We start with a 63-residue minibinder set against an RHS repeat protein from Burkholderia, or possibly one domain of it.

Target: RYDSRGQLVAIVDASGSEARFEYDDAQQLVAVRLPTGLRVELEYDHLRRLIARKAPDGTTTSYRYGARGELLRIVQGDRETRLDYDARLRSSEIVLPGGARFRRQVDVLGRLLEETGPDGQCTRFDYRAGPDNPRGALRTITRP

Starting binder: MKSRRFEFEGYDILIVSDDDDDDEDNPMIFVYDKKTGLAHVVFGKYELLAFLSKRNVSILDLQ

Here is the predicted structure of the unmutated complex.
């Protein structure tokens, strides 16, 4: 379901469970009503960036950004998730509160070249252009 | 720790849940905008769908 401004206001899943979405006058999502009737609340700064999320159990999540607008930290109580980026925003690493790490690297077109999960397993993607692939579409996926 | 990855409509999506937390209704979801290389974080399927709908992304394929 959508409102008169084209915003998604409700989803009904296959079981008939319904979630509802509330927006402010700037069309920013400010609340989610879960099918359970419980409510998530969301807050934004003046740059329209999400800065806080309040879960139904009272848990608050804070979001911190760098000078390039990049999300750098997510704090939930004493648990912190960190995100690091290279200078060109083509490599990133996520470090979860337990120390698990996820890495990704993209090419200049934003296409995924490599990702590494917390177990160290690396997946690579190949887009080499040639006579049979002149547009450089995805050719191969390689896993260890 | 559990994770799932897929690409959808210009976003690389990484869904992460704790092995000790069996709450599949509220996993942490990292949404990478492939155009900018920047990540957004939402929690759970409903927040993800709302996020994608605001970017004019069809969400019917996710259901």
């Amino acid at each position: 379901r959508y409102d008169s401004r084209g915003q998604l206001v409700a989803i009904v899943d296959a079981s008939g469970s319904e979630a509802r979405f509330e927006y402010d006058d700037a069309q920013q999502l400010v609340a989610v009503r879960l099918p359970t009737g419980l409510r998530v609340e969301l807050e934004y700064d003046h740059l329209r960036r999400l800065i806080a999320r309040k879960a139904p159990d009272g848990t608050t999540t804070s979001y911190r950004y760098g000078a390039r607008g990049e999300l750098l930290r997510i704090v939930q109580g004493d648990r912190e998730t960190r995100l690091d980026y290279d200078a060109r925003l083509r490599s990133s690493e996520i470090v979860l509160p337990g120390g698990a790490r996820f890495r990704r690297q993209v090419d200049v077109l934003g296409r995924l070249l490599e990702e590494t999960g917390p177990d160290g397993q690396c997946t690579r993607f190949d887009y080499r252009a040639g006579p049979d692939n002149p547009r450089g579409a995805l050719r191969t996926i390689t896993r260890p | 720790m559990k994770s799932r990855r897929f690409e959808f409509e210009g976003y690389d999506i990484l869904i992460v849940s704790d092995d000790d937390d069996d709450d599949e209704d509220n996993p942490m979801i990292f949404v990478y905008d492939k155009k900018t290389g920047l990540a957004h974080v939402v929690f759970g399927k409903y927040e993800l769908l709302a996020f994608l709908s605001k970017r004019n992304v069809s969400i019917l394929d996710l259901q």

The binder lays four strands and a helix along the target's sheet. Its strands meet a largely hydrophobic stretch including target Ile74, Ile94 and Phe102, while its helix covers target Ile11 and Phe21. Between these patches, binder Glu47 pairs with target Arg53. Every structure and outcome here is computed; nothing is measured at the bench.

Take F30Q/F43K/K54Y. Binder Phe30 rests on target Thr81, Leu83, Ile94 and Leu96, Phe43 on target Arg53, Thr61 and Gln76, and Lys54 on target Tyr23 and Gln27. Is this candidate a worse binder than the start?

Prediction: Yes, far worse, with no reliable placement on the target. Glutamine probably suits the hydrophobic patch poorly, and lysine at 43 would bring positive charge to target Arg53.

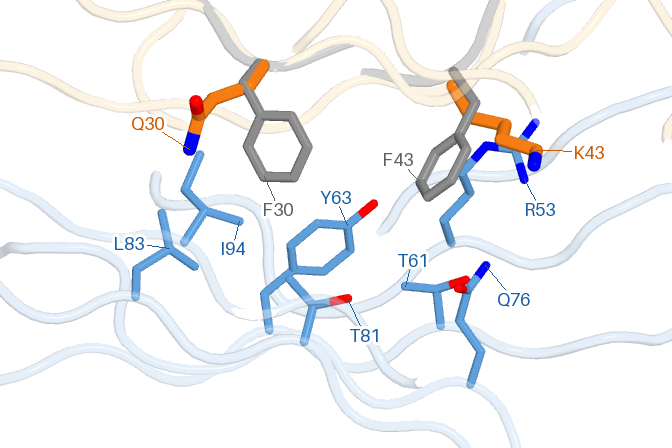
F30Q/F43K laid onto the starting pose near target Arg53, Leu83 and Ile94, with old side chains gray, new ones orange and target residues blue. Here and below, any dashes link polar atoms that lie close in one sampled model; a bond that most other predictions lack is treated as absent in the text.

In L14M/Y32W/F43Q, binder Leu14 starts on target Phe102, Tyr32 on target Arg104, and Phe43 beside target Arg53. Does this candidate bind less or more avidly than the running best?

Prediction: About equally, so the start stays. Methionine keeps Phe102, tryptophan adds target Ile94, and glutamine hydrogen-bonds to Arg53. Binder Phe30 loses much of its packing, perhaps cancelling the gains.

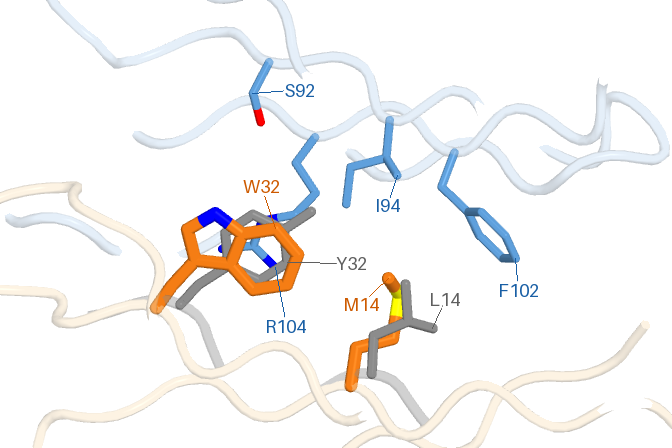
Y32W/L14M beside target Ile94, Phe102 and Arg104.

Now G37Y/F43H/N56G. Binder Gly37, on the fourth strand, only grazes target Tyr85 and Leu89, Phe43 lies against target Arg53, and loop residue Asn56 has no lasting partner. Harmful or helpful?

Prediction: Helpful, apparently, and all three are carried forward. Binder Tyr37 spreads over target Leu89, Arg90, Val106, Val108 and Gly110, hydrogen-bonding to the Val108 backbone. Binder His43 keeps Arg53 and hydrogen-bonds to target Tyr63. Filling the space beside glycine is a plausible reason, though no substitution is tested alone.

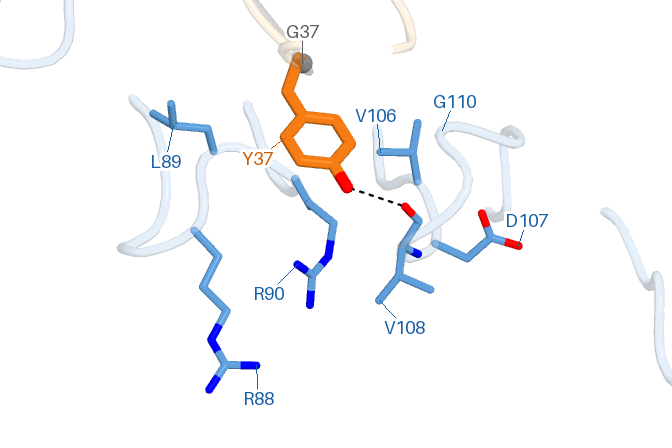
G37Y among target Leu89, Arg90, Val106 and Val108.

Binder Glu24, in a loop, touches target Leu34, Pro56 and Arg53; Tyr32 meets target Arg104; and Ile59 brushes target Leu8. Would E24Q/Y32W/I59V compromise the hold?

Prediction: Unlikely; the hold stays about the same, and the running best stands. Glutamine keeps the hydrogen bond to Arg53, presumably because the binder's backbone makes it. Tryptophan again reaches target Ile94, and valine remains marginal.

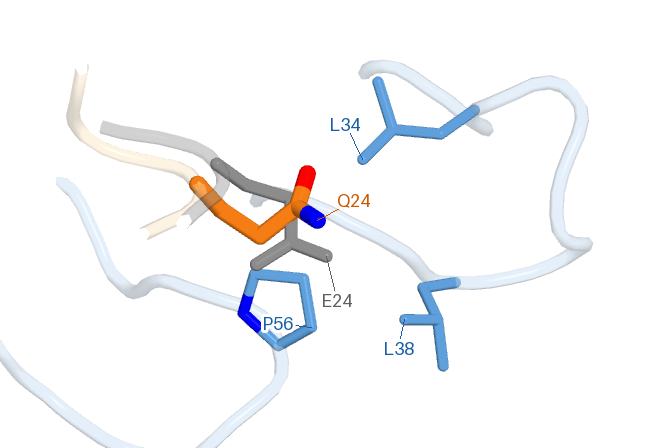
E24Q near target Leu34 and Pro56.

Binder Met28 skims target Ile74 and Thr81, His43 meets target Arg53 and Tyr63, and the helix's Tyr46 covers target Ala19, Phe21 and Pro35. Could you say whether M28V/H43D/Y46H hurts the interaction?

Prediction: Yes, severely, and no dependable pose emerges. Smaller, more polar histidine may cover Tyr46's hydrophobic site badly, though the other substitutions could contribute.

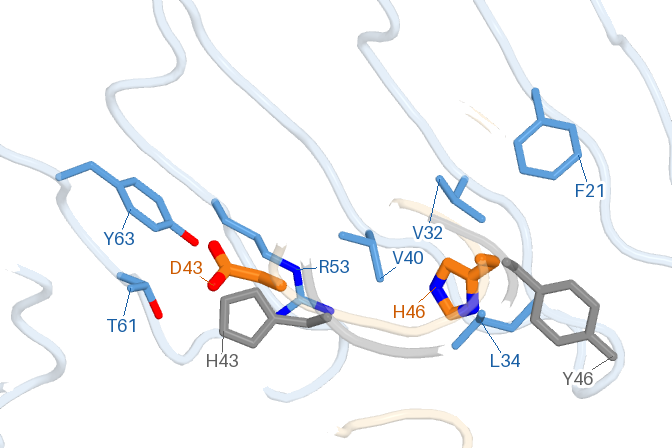
Y46H/H43D laid onto the running best's pose near target Phe21, Arg53 and Tyr63.

H43F/K45Y/Y46P changes binder His43 and Tyr46, with those same partners, plus Lys45, which forms a salt bridge with target Asp13. Is this a worse binder than the running best?

Prediction: Yes, much worse, with its position unresolved. The starting design accommodates phenylalanine at 43, so suspicion falls on the lost salt bridge and on proline, which removes the aromatic ring and may disturb the helix.

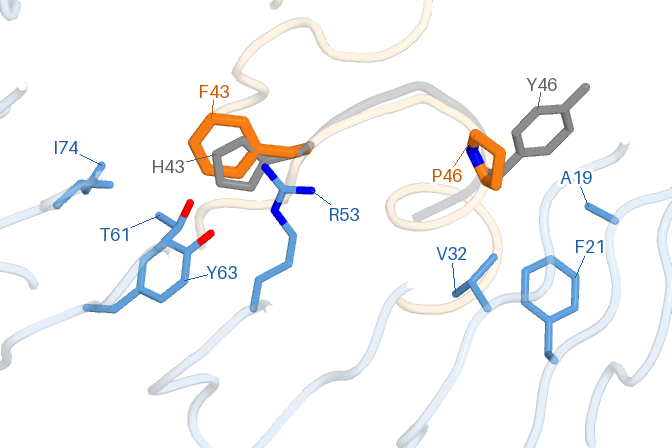
Y46P/H43F near target Ala19, Phe21 and Arg53.

Consider L38R/H43E/Y46A. Binder Leu38 leans on target Gly69 and Glu70, while His43 and Tyr46 sit as before. Is binding less or more avid?

Prediction: Far less avid, without a trustworthy pose. Arginine near Glu70 and glutamate near target Arg53 look complementary, but any benefit may be swamped when alanine uncovers target Phe21.

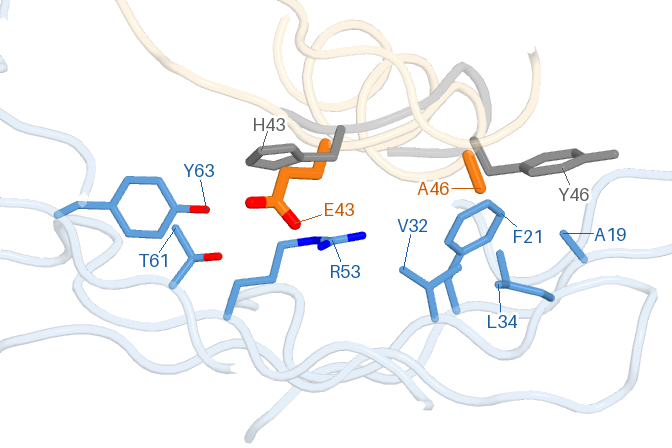
Y46A/H43E laid onto the running best's pose near target Phe21 and Arg53.

Binder Tyr32 lies against target Arg104. Binder Lys54 hydrogen-bonds to the backbone of target Gln27, close to positively charged target Arg48. Is Y32F/K54Q harmful or helpful?

Prediction: Neither, apparently, so neither is kept. Phenylalanine retains Arg104, and glutamine keeps the hydrogen bond while touching target Tyr23. Lost loop contacts to target Pro56 and Gln76 may offset the relief of charge repulsion.

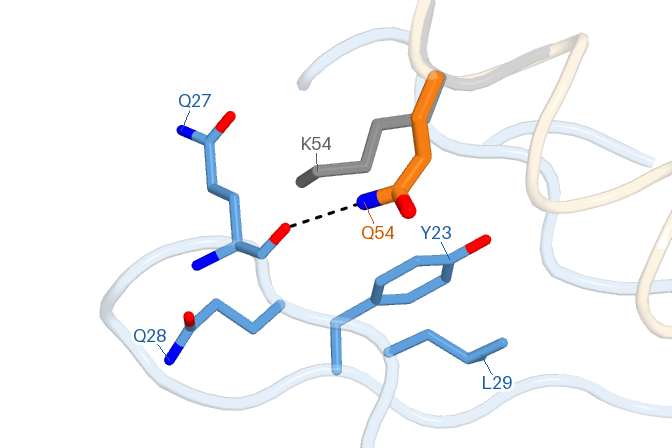
K54Q beside target Tyr23 and Gln27.

Along the binder's helix, Tyr46 covers target Phe21, Glu47 pairs with target Arg53, and Leu49 touches target Ile11. Would Y46H/E47G/L49I loosen the hold?

Prediction: Yes, drastically, leaving no credible pose. The tyrosine and the salt bridge disappear together, and glycine tends to destabilize helices, so several causes are possible.

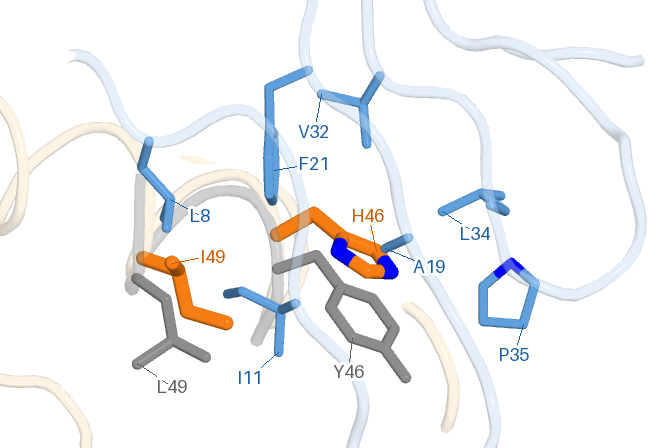
Y46H/L49I laid onto the running best's pose near target Ile11, Ala19 and Phe21.

Binder Arg5, on the first strand, touches target Leu112 and pairs with target Glu115, while binder Glu47 pairs with target Arg53. Is R5A/E47K likely to hurt the interaction?

Prediction: Yes, badly; the binder finds no convincing position. Both salt bridges are removed, and the lysine would probably repel Arg53.

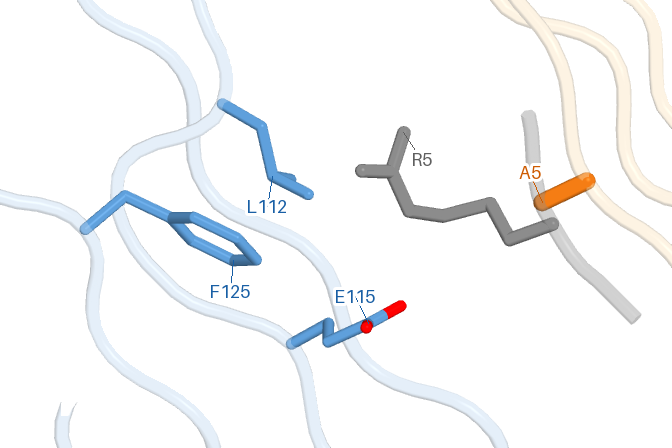
R5A laid onto the running best's pose near target Leu112, Glu115 and Phe125.

D25N/K34Q/D61P alters three loop residues. Binder Asp25 hydrogen-bonds to target Gln76, Lys34 touches target Gly110, and Asp61 makes no steady contact. Does the candidate bind worse?

Prediction: No, it binds better and becomes the running best. Asparagine hydrogen-bonds to target Arg53, glutamine keeps Gly110, and proline stays clear. Binder Tyr46 also reaches target Ile11. These small rearrangements may help, but they single out no substitution.

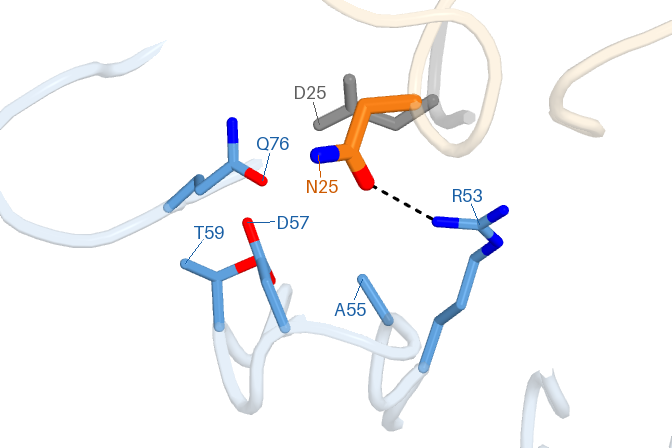
D25N near target Arg53 and Gln76.

Binder Tyr32 meets target Arg104, Tyr37 fills the site around target Leu89 and Val108, and Leu49 touches target Ile11. Does Y32E/Y37I/L49I bind less or more avidly?

Prediction: Less avidly. Glutamate gains a salt bridge with Arg104, and Ile49 keeps Ile11, but binder Ile37 reaches only Leu89. The lost packing and hydrogen bond at 37 probably outweigh the new charge pair.

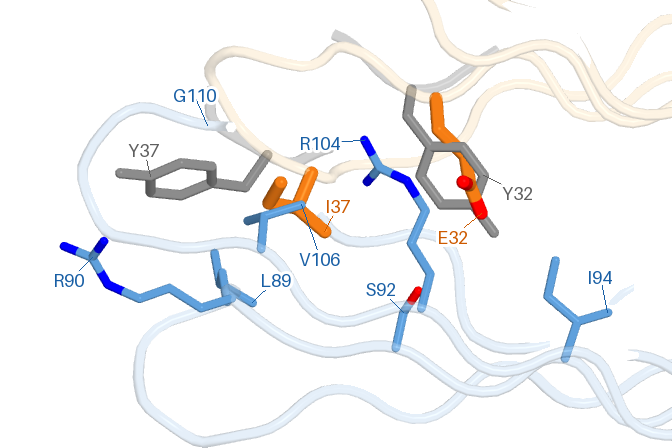
Y37I/Y32E near target Leu89, Arg90 and Arg104.

Next is Y37G/L38K/Y46A. Binder Tyr37 occupies that same site, Leu38 touches target Gly69 and Glu70, and Tyr46 spans target Ile11, Ala19, Phe21 and Pro35. Harmful or helpful?

Prediction: Very harmful, apparently, with no settled pose. Removing both tyrosines probably strips packing from two widely separated patches.

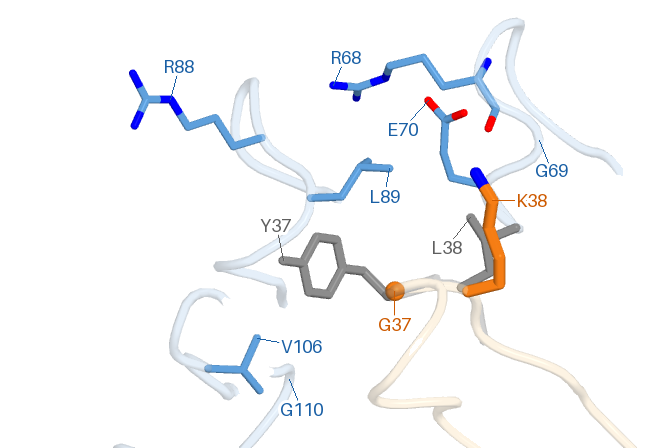
Y37G/L38K laid onto the running best's pose near target Glu70, Leu89 and Val106.

Binder Phe8, on the first strand, has no regular target partner, and Tyr32 rests on target Arg104. Would F8Y/Y32F weaken the hold?

Prediction: Unlikely; the hold tightens, and both are carried forward. Binder Phe32 adds target Ile94, and binder Gln34 gains target Arg111, while Tyr8 makes no steady contact. Losing the hydroxyl at 32 may suit Ile94, but Y32F appeared earlier without a net gain, so credit is uncertain.

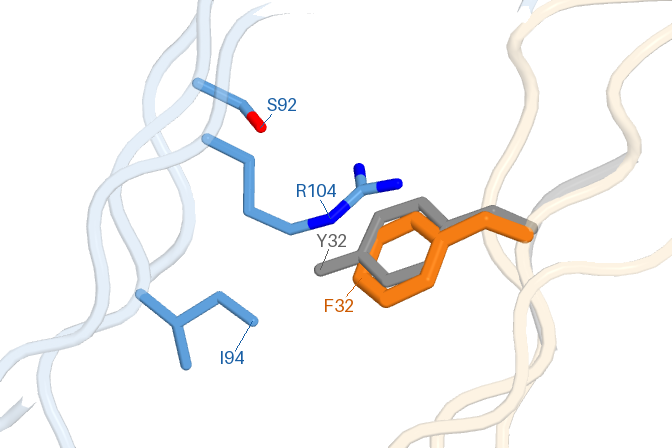
Y32F beside target Ile94 and Arg104.

Binder Glu7 and His40 lack steady target contacts, and Lys54 still meets target Gln27 near Arg48. Could you say whether E7D/H40Y/K54Q hurts the interaction?

Prediction: No, it stays about the same, as does the running best. Glutamine again adds target Tyr23, and the other two gain no partners. Contacts with target Ile94 and Arg111 slip away, possibly balancing things.

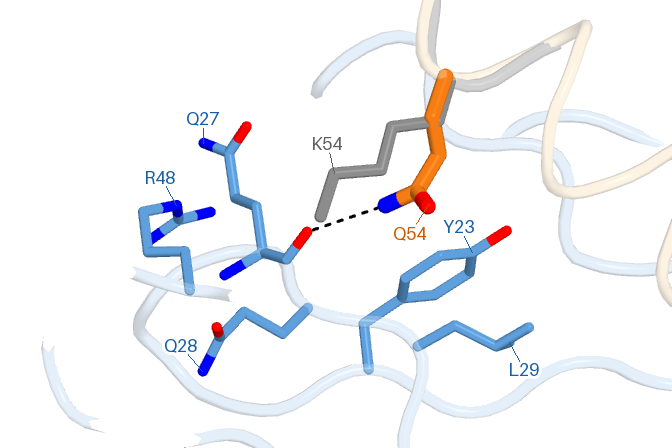
K54Q near target Tyr23, Gln27 and Arg48.

Binder Phe32 touches target Ile94 and Arg104, Glu47 pairs with target Arg53, and Ile59 rests on target Leu8. Is the binder worse after F32Y/E47D/I59L?

Prediction: Yes, far worse. Tyrosine loses Ile94 and leucine only brushes the target, yet aspartate keeps the salt bridge. Its shorter reach and weaker helix preference might matter, but the contacts do not explain so large a drop.

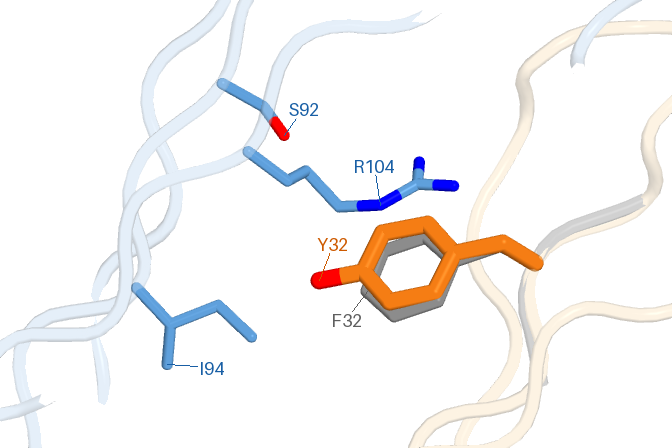
F32Y beside target Ile94 and Arg104.

Binder Asn25 hydrogen-bonds to target Arg53, Gln34 touches target Gly110 and Arg111, and Tyr37 lies between target Leu89 and Val108. N25D/Q34K/Y37G restores their starting residues. Is binding less or more avid?

Prediction: Less avid. Aspartate has no steady partner, lysine loses Arg111, and glycine scarcely reaches Leu89. This fits a role for binder Tyr37, although the loop reversions may share the blame.

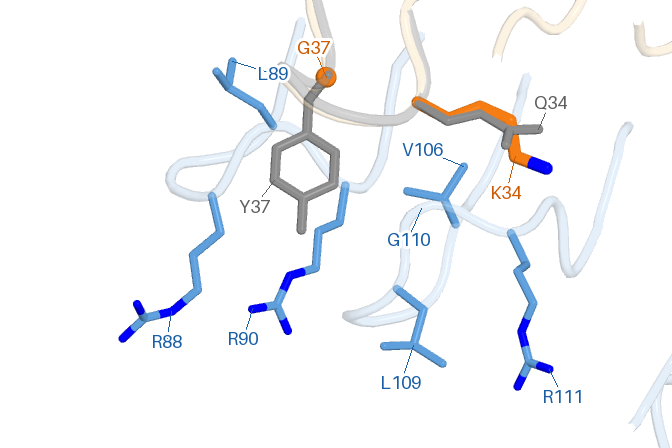
Y37G/Q34K near target Leu89, Val106, Gly110 and Arg111.

Binder Ser17, on the second strand, and Leu60, in the tail, have no lasting target contacts, while Lys54 meets target Gln27 near Arg48. Is S17A/K54Q/L60D harmful or helpful?

Prediction: Helpful, apparently, and all three are kept. Glutamine retains the backbone hydrogen bond, adds target Tyr23 and removes a like charge. Yet K54Q has twice appeared without net benefit, and Ala17 and Asp60 gain no partners, so contacts alone cannot explain the improvement.

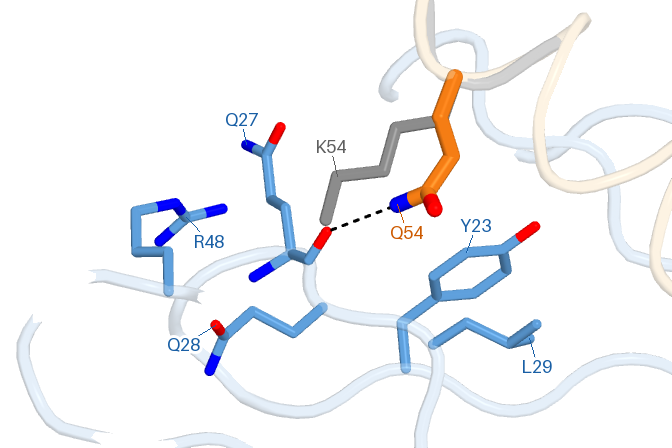
K54Q beside target Tyr23, Gln27 and Arg48.

That candidate is the best overall, predicted to bind far better than the start and with a confidently modelled interface. It carries G37Y/F43H/N56G, D25N/K34Q/D61P, F8Y/Y32F and S17A/K54Q/L60D.

Final binder: MKSRRFEYEGYDILIVADDDDDDENNPMIFVFDQKTYLAHVVHGKYELLAFLSQRGVSIDPLQ

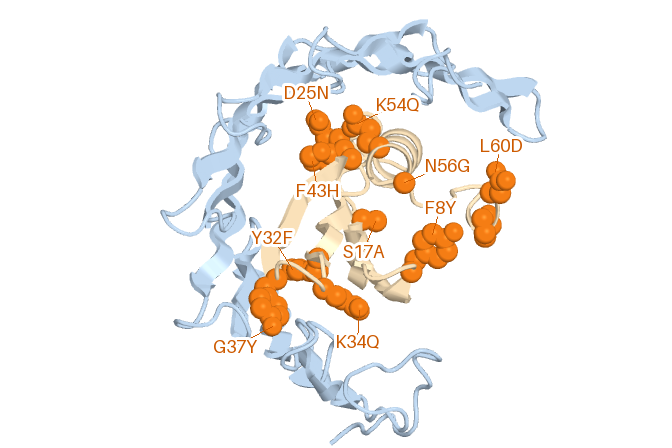
The final complex, target pale blue and binder pale orange, with side chains that differ from the start as orange spheres.

So what does this target want? Since substitutions always come in groups, the lessons are inferences. The predictions favor aromatic binder residues across its hydrophobic patches: Tyr46 over target Phe21, Tyr37 against target Leu89 and Val108, and Phe30 on target Leu83 and Ile94. Every candidate replacing Tyr46 fares far worse in the models. Binder position 32 accepts several aromatic rings against target Arg104, with phenylalanine in the best design.

Around target Arg53, the predictions favor binder Glu47, a hydrogen-bonding Asn25 and an uncharged residue at 43. Binder Arg5 is worth keeping by target Leu112, and neutral glutamine fits at 54. They disfavor shrinking the tyrosines at 37 and 46, making 30 polar, placing lysine beside target Arg53, shortening or removing the acid at 47, and trading broad packing for a possible salt bridge.